Side-chain swaps in a minibinder against a methyltransferase DNA binding domain protein

The target was the methylated-DNA-[protein]-cysteine S-methyltransferase DNA binding domain-containing protein from Hyphomicrobiales.

Target sequence: MKSWTDRLNTPGVNGIRATPRTMGDVVEGQPMLVPTPRQVDDFIRTIPTGQSLSVRELRSGLARRHGADVTCPVTIGYHLRTVAEAANEDIERGMAIADVTPFWRVLDGKTPTTGRLSFGAAFVREQREREGLEP

Starting binder: NEEKEEIQKIIESAKFFYSLFEEIESKELYKKFEKAAEKMPAEEAEELLDDFLEALEDFDEDELDEFIEELDELL

The predicted pose of the binder on its target:
């Protein structure tokens, strides 16, 4: 099975596609970004210390950056997990927390992805609290 | 006929989102979804689609296995 770091660096199926079905906050026919995990990682790196984005705000920013109307609501969760797990692998390899992708500026205690992290939700809460964000 | 057309659109949507996950190599998940959706009213197939997409979003082997077991019970 590929490591999370390898998954982060594997683009997979990506690009702008017509939204196939109205669901949640996307409407059939809208140009929809299917992001790569790297695109998600790069965007999160732009969030300054002490600031945060909800998943919805992240999706909105990604769409705008890449010229789409919406971002796929299905793949975004998997990519968020990939980014967070890969950042944890960087920490395990000795990278300083200040240098890893600051995924805790998107993931919080209420985000379903946070509950699935192999290293536990407590890390997210701790980093958010250190930055003055709601855990 | 119109109900069957709606079920086909649901199945095509499932195929669309399934195809976005290259890490899922088995065709069994999608094929089981297709077979189950064909056996139920469109309203129920829409609910099954929601469950299918949640399983993909999580991409957790245990949750995917649980969803596959759910499909097996419908078949």
């Amino acid at each position: 099975m590929k490591s999370w770091t390898d998954r982060l660096n594997t683009p997979g199926v990506n690009g702008i596609r017509a939204t196939p079905r109205t669901m949640g906050d996307v409407v059939e026919g809208q140009p929809m970004l299917v992001p790569t995990p790297r695109q998600v990682d790069d965007f999160i790196r732009t969030i300054p210390t002490g600031q945060s984005l909800s998943v919805r705000e992240l999706r909105s920013g990604l769409a705008r950056r890449h010229g789409a109307d919406v971002t796929c609501p299905v793949t975004i969760g998997y990519h968020l997990r990939t980014v967070a797990e890969a950042a944890n692998e960087d920490i395990e390899r000795g990278m300083a927390i200040a240098d890893v992708t600051p995924f805790w500026r998107v993931l919080d205690g209420k985000t379903p992805t946070t509950g699935r992290l192999s290293f536990g939700a407590a890390f997210v809460r701790e980093q958010r609290e250190r930055e003055g964000l709601e855990p | 006929n119109e109900e069957k057309e709606e079920i086909q659109k649901i199945i095509e949507s499932a195929k669309f989102f399934y195809s976005l996950f290259e890490e899922i190599e088995s065709k069994e998940l999608y094929k089981k979804f297709e077979k189950a959706a064909e056996k139920m009213p469109a309203e129920e197939a829409e609910e099954l689609l929601d469950d299918f997409l949640e399983a993909l979003e999580d991409f957790d082997e245990d949750e995917l296995d649980e969803f596959i077991e759910e499909l097996d019970e419908l078949l």

All structures and binding outcomes here are computer predictions, not measurements.

The first mutant was L53F/E57L, with the starting binder as the baseline. In the binder's third helix, L53 lay against target M23 and V74, while E57 touched target V74 and made a backbone-to-backbone hydrogen bond with target Y78. In the model, the pair appeared to impair binding severely. F53 kept both neighbors and L57 still met V74, but the hydrogen bond was gone. The larger ring may have crowded the site, though either swap could have been responsible.

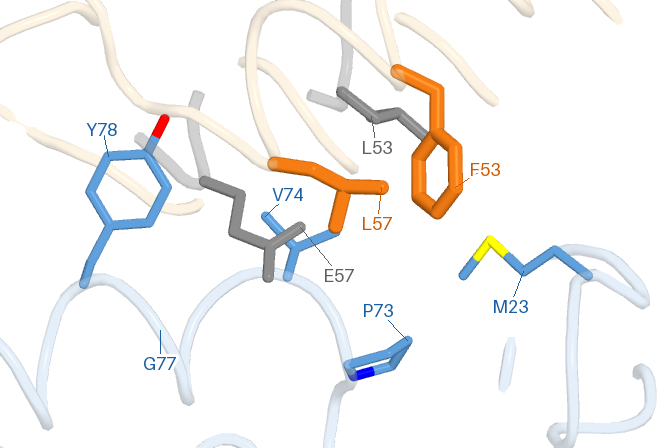
L53F/E57L near target M23, V74 and Y78, with old side chains in gray, new ones in orange and target residues in blue. Dashes in these pictures mark polar contacts in a single prediction; a bond that most other predictions lack is treated as absent in the text.

Next came E57M/D58S, changing E57 along with its neighbor, which formed a salt bridge with target R116. Adding these swaps was predicted to make binding no different. M57 touched target V74 and S58 stayed against R116. Both the salt bridge and the backbone bond to target Y78 disappeared, so neither seemed essential.

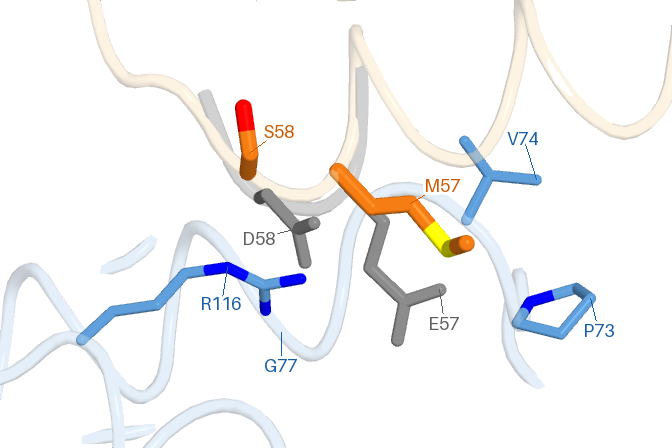
E57M/D58S beside target V74 and R116.

In F21L/E46S, the binder gave up a first-helix ring that rested on target V74, T75 and Y78, and a third-helix salt bridge to target R21. In a word, the prediction was worse. L21 reached the same residues and S46 hydrogen bonded to R21, while binder D58 lost its bridge to target R116. Leucine may have filled the site less well, but the lost charge pairs could also have mattered.

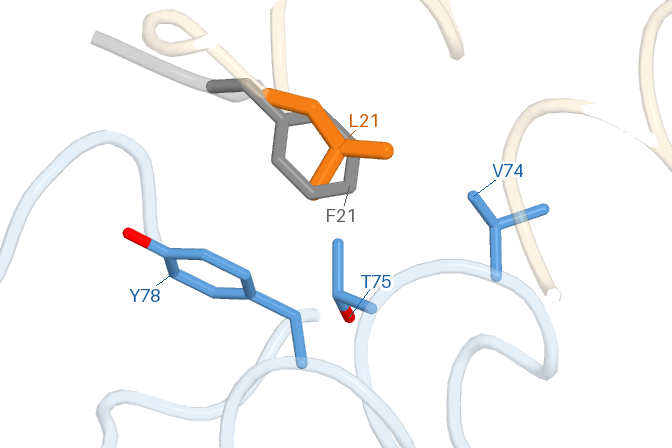
F21L with target V74, T75 and Y78.

F16I/F21H replaced two first-helix rings, F21 and F16, the latter lying across target R17, P20 and M32. When modeled, this mutant appeared to impair binding badly. No reliable bound structure emerged, leaving no contacts to read. Shrinking one ring and making the other polar plausibly removed too much hydrophobic surface.

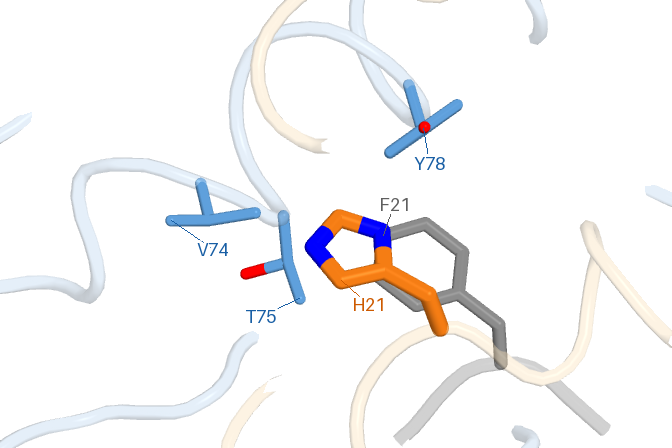
F21H and target residues V74, T75 and Y78.

S19V/F21Y added a hydroxyl to the same F21 ring and changed a first-helix serine that only grazed target V13. Predicted affinity stood far below the baseline's, and the binder could not be placed with confidence. The hydroxyl might have lacked room or a partner, or the branched valine might have suited the helix poorly.

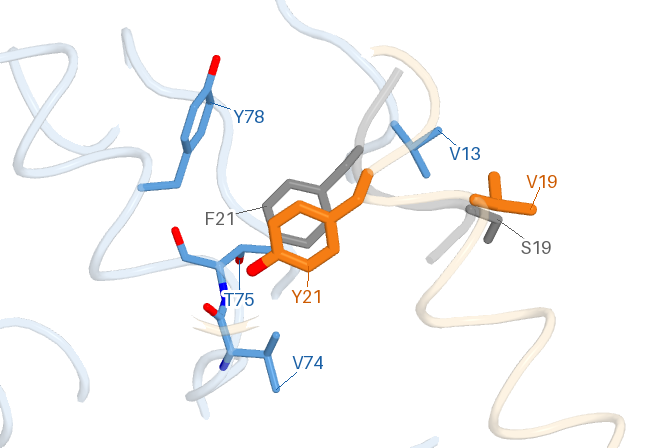
S19V/F21Y near target V13, V74, T75 and Y78.

L20R/E57L combined the earlier leucine at binder position 57 with a swap of L20, which sat among target V13, V34 and T75. The computed result was a severe loss of binding, again without a dependable complex. A long, charged arginine seemed a poor fit between two valines, although E57L had now appeared in two heavy losses and remained a suspect.

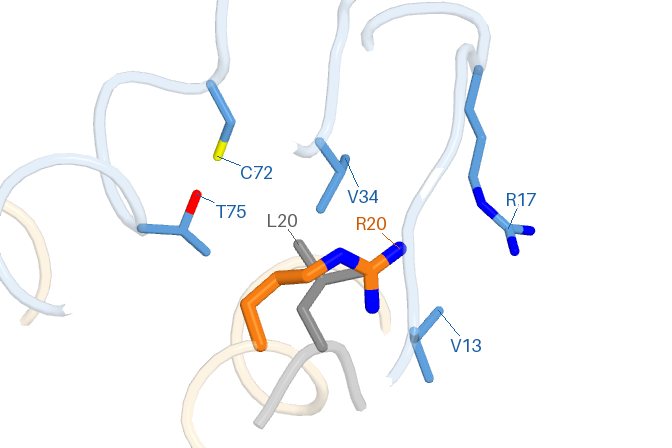
L20R among target V13, V34 and T75.

In F17M/E63D, the first-helix F17 had covered target P20, M23, C72 and V74, and the fourth-helix E63 had paired with target R116. Adding both swaps was expected to make binding much weaker. The model found no convincing arrangement. Flexible methionine may have been a poor substitute for a flat ring spanning that patch, and aspartate has less reach than glutamate.

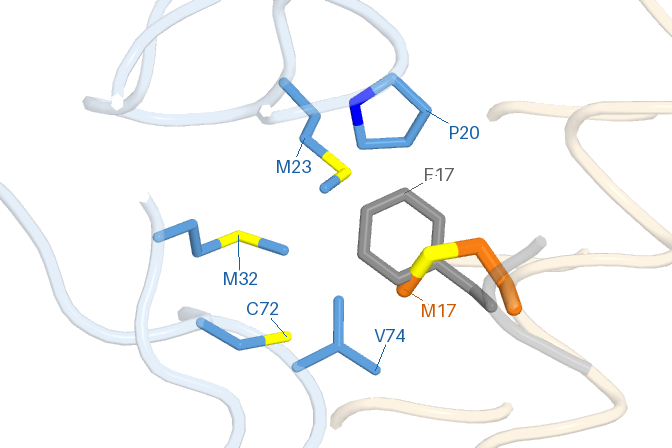
F17M facing target P20, M23, C72 and V74.

L20D/F21I changed the adjacent binder residues that together covered target V13, V34, V74, T75 and Y78. The one-word forecast was worse. The binder shifted, with D20 still touching V13 and V34 and hydrogen bonding to target N14 and the V13 backbone. I21 kept T75 and Y78 but lost V74, and binder E6 and D58 lost their salt bridges. The new polar bonds apparently did not repay the disturbed packing.

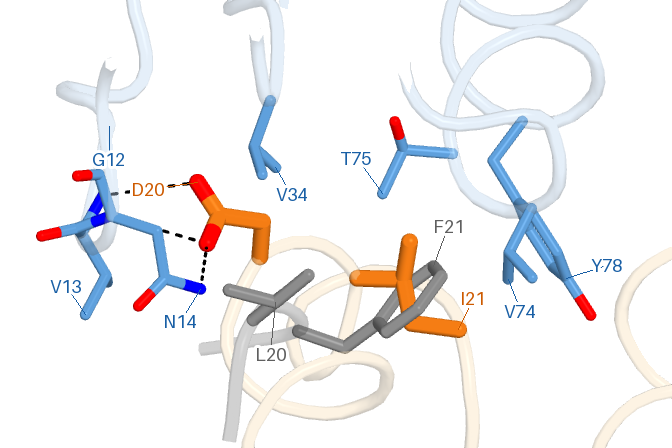
L20D/F21I with target V13, N14, V34, V74, T75 and Y78.

E23G/L53A trimmed a binder loop residue that brushed target K2, R7 and Y78, plus the leucine against target M23 and V74. As modeled, this left binding essentially unaffected. G23 had no stable contact and A53 hardly reached the target, but binder L49 now met M23, L56 met V74, and I10 met target R21. Neighbors seemed able to cover for a smaller residue at 53.

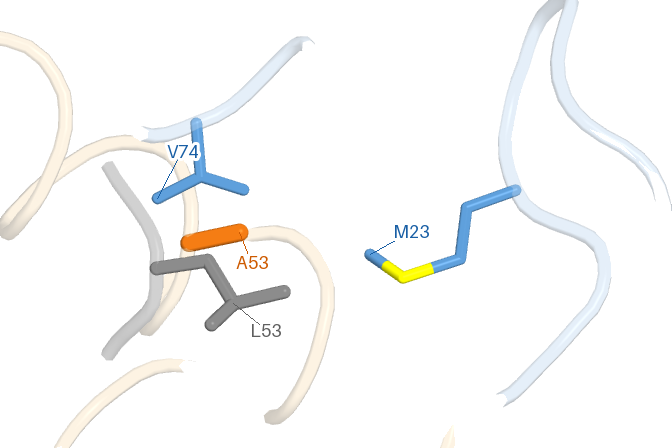
L53A opposite target M23 and V74.

I10F/S19I enlarged two first-helix residues that only skimmed target R21 and V13, respectively. Computed affinity fell well below the baseline's, and no trustworthy complex formed. Light contact evidently did not guarantee spare room. This was also the second heavy loss with a beta-branched residue at binder position 19, though neither was tested alone.

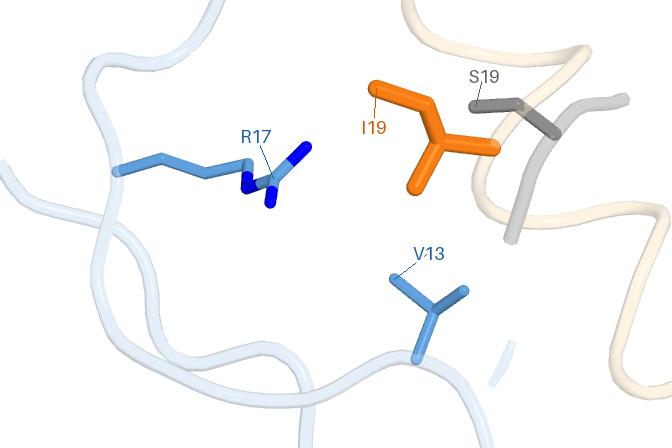
S19I near target V13 and R17.

E22G/E57M removed a binder loop side chain lying against target G12 and V13, and again put methionine beside target V74. The swaps appeared to have no real effect on predicted binding. G22 lost steady contact, M57 touched target P73 as well as V74, and binder L53 came off V74. The E22 side chain looked dispensable, at least alongside M57.

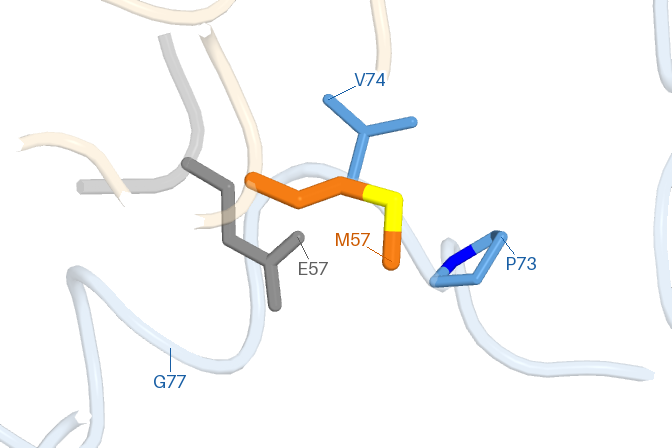
E57M beside target P73 and V74.

F21I/F59L replaced two binder rings that both touched target Y78, one from the first helix and one from a loop. Adding these was predicted to make binding weaker. Both replacements still met Y78, and binder L56 gained a backbone hydrogen bond to it, but I21 lost target T75 and binder L53 lost target V74. Aliphatic side chains probably enclosed the tyrosine less well.

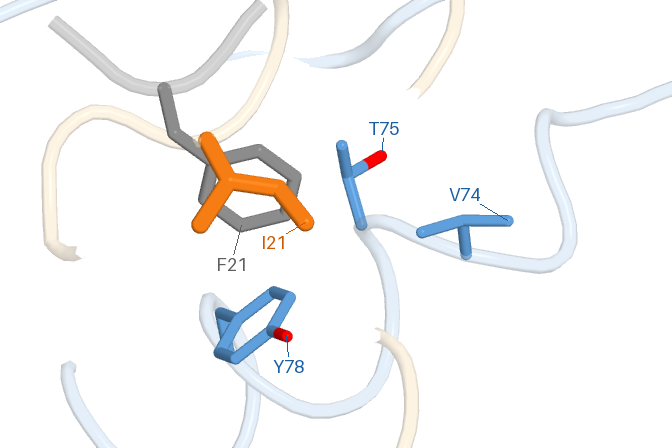
F21I with target V74, T75 and Y78.

F21L/E63P revisited leucine at binder position 21, this time also replacing the fourth-helix glutamate that bridged to target R116. Summed up in a word, the modeled binding was worse. L21 kept target V74, T75 and Y78, while P63 made no lasting contact. Every mutant lacking F21 had lost ground, whatever its partner swap, which suggested that the ring itself mattered.

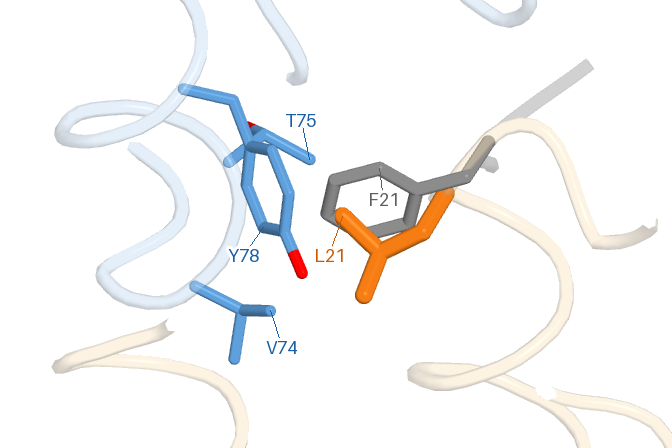
F21L against target V74, T75 and Y78.

E57M/D58K again changed the binder residues by target V74 and R116, now reversing the charge of the salt-bridging aspartate. In the model it appeared to enhance binding, and it became the baseline. M57 touched V74, and K58 made a backbone hydrogen bond to R116. Since E57M/D58S had been neutral, the difference lay with lysine. That was surprising next to an arginine, but lysine may have favored the local backbone shape or complemented the binder's many nearby acids.

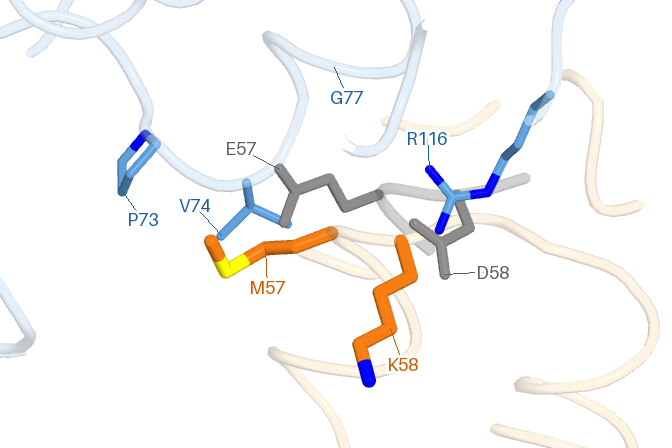
E57M/D58K near target V74 and R116.

On that background, S13I/S19A replaced two first-helix serines, one against target R21 and one at the fringe of target V13. Predicted affinity rose above the baseline's, and both swaps were carried forward. I13 lay against R21, A19 still only grazed V13, and binder K9 gained a salt bridge to target E28. Isoleucine may have covered the arginine's aliphatic stem better, and alanine may have steadied the helix without adding bulk. Their contributions could not be separated.

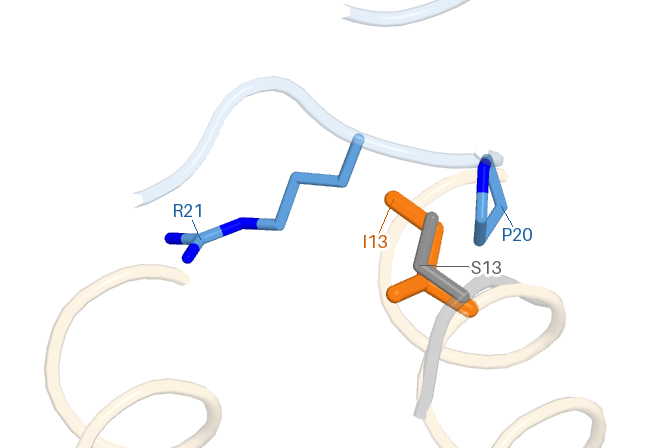
S13I beside target P20 and R21.

F17Y/I24P altered the binder ring over target P20, M23, C72 and V74, and a second-helix residue with no steady target contact. The pair appeared to improve computed binding and became the new baseline. Y17 traded M23 for target M32, keeping the rest. P24 stayed off the target, but neighboring binder E23 gained a hydrogen bond to target Y78, while the K9 bridge vanished. Tyrosine may have fitted the patch better, or proline may have organized the preceding loop.

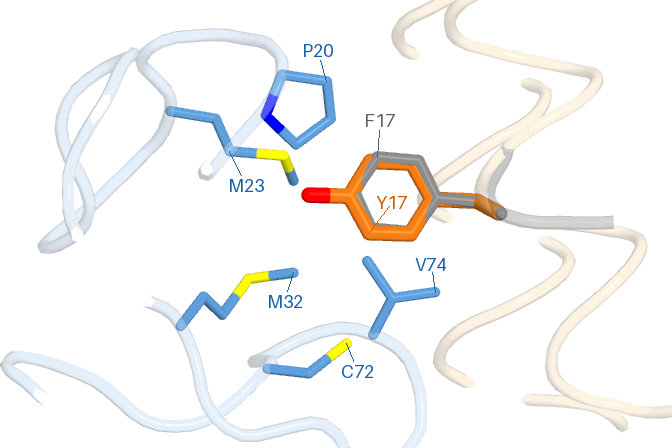
F17Y with target P20, M23, M32, C72 and V74.

Y17F/E25R removed the hydroxyl from that binder ring, which touched target P20, M32, C72 and V74, and reversed a second-helix charge with no regular target partner. Adding these swaps was expected to make binding far weaker. The binder adopted a different orientation, with F17 on target V74 and T75 and R25 making no steady contact. Phenylalanine had served in earlier baselines, so the missing hydroxyl was not an obvious explanation, and the contacts did not settle the cause.

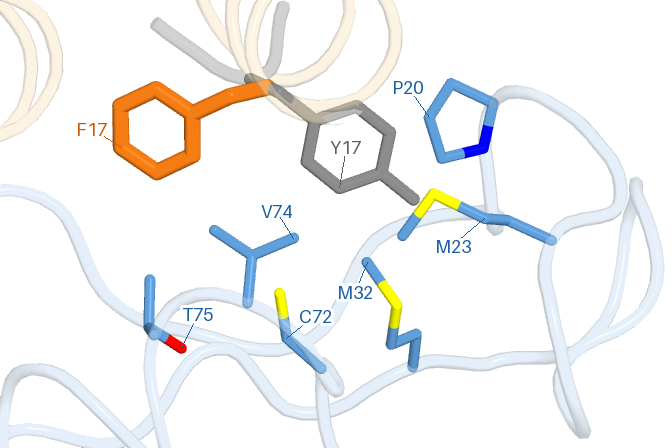
Y17F near target P20, M32, C72, V74 and T75.

The best design was therefore the one carrying S13I/F17Y/S19A/I24P/E57M/D58K. It was predicted to bind far better than the start, with a confidently modeled interface.

Final binder: NEEKEEIQKIIEIAKFYYALFEEPESKELYKKFEKAAEKMPAEEAEELLDDFLEALMKFDEDELDEFIEELDELL

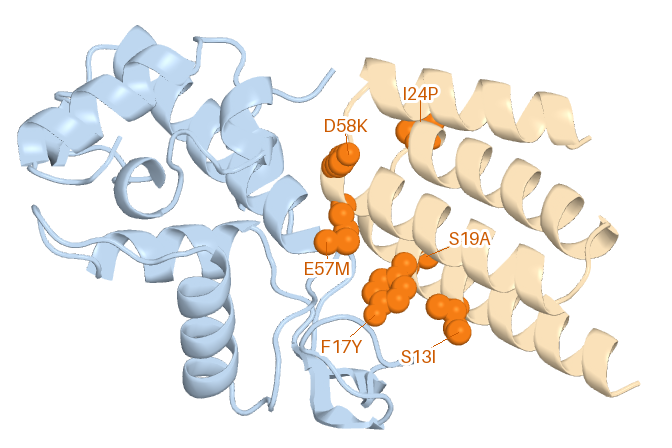
The final complex, with the target in pale blue, the binder in pale orange and side chains that differ from the start as orange spheres.

For this target, the predictions favored a hydrophobic, largely aromatic face on the binder's first helix. That meant F16 over target R17, P20 and M32, Y17 over target P20, M32, C72 and V74, L20 among target V13, V34 and T75, and F21 against target V74, T75 and Y78. Binder L56 and M57 also covered V74, while F59 and E23 met Y78. At the edges, target R21 took binder I13 and L49 plus salt bridges from E46 and D50. Target R116 paired with binder D60 and E63, and lysine was preferred at binder position 58.

The predictions argued most consistently against replacing binder F21. They also disfavored mutants with a charge at 20, non-aromatic residues at 16 or 17, branched residues at 19, phenylalanine at 10 or 53, or leucine at 57. All of these came as paired swaps, so those warnings apply less firmly to any single position.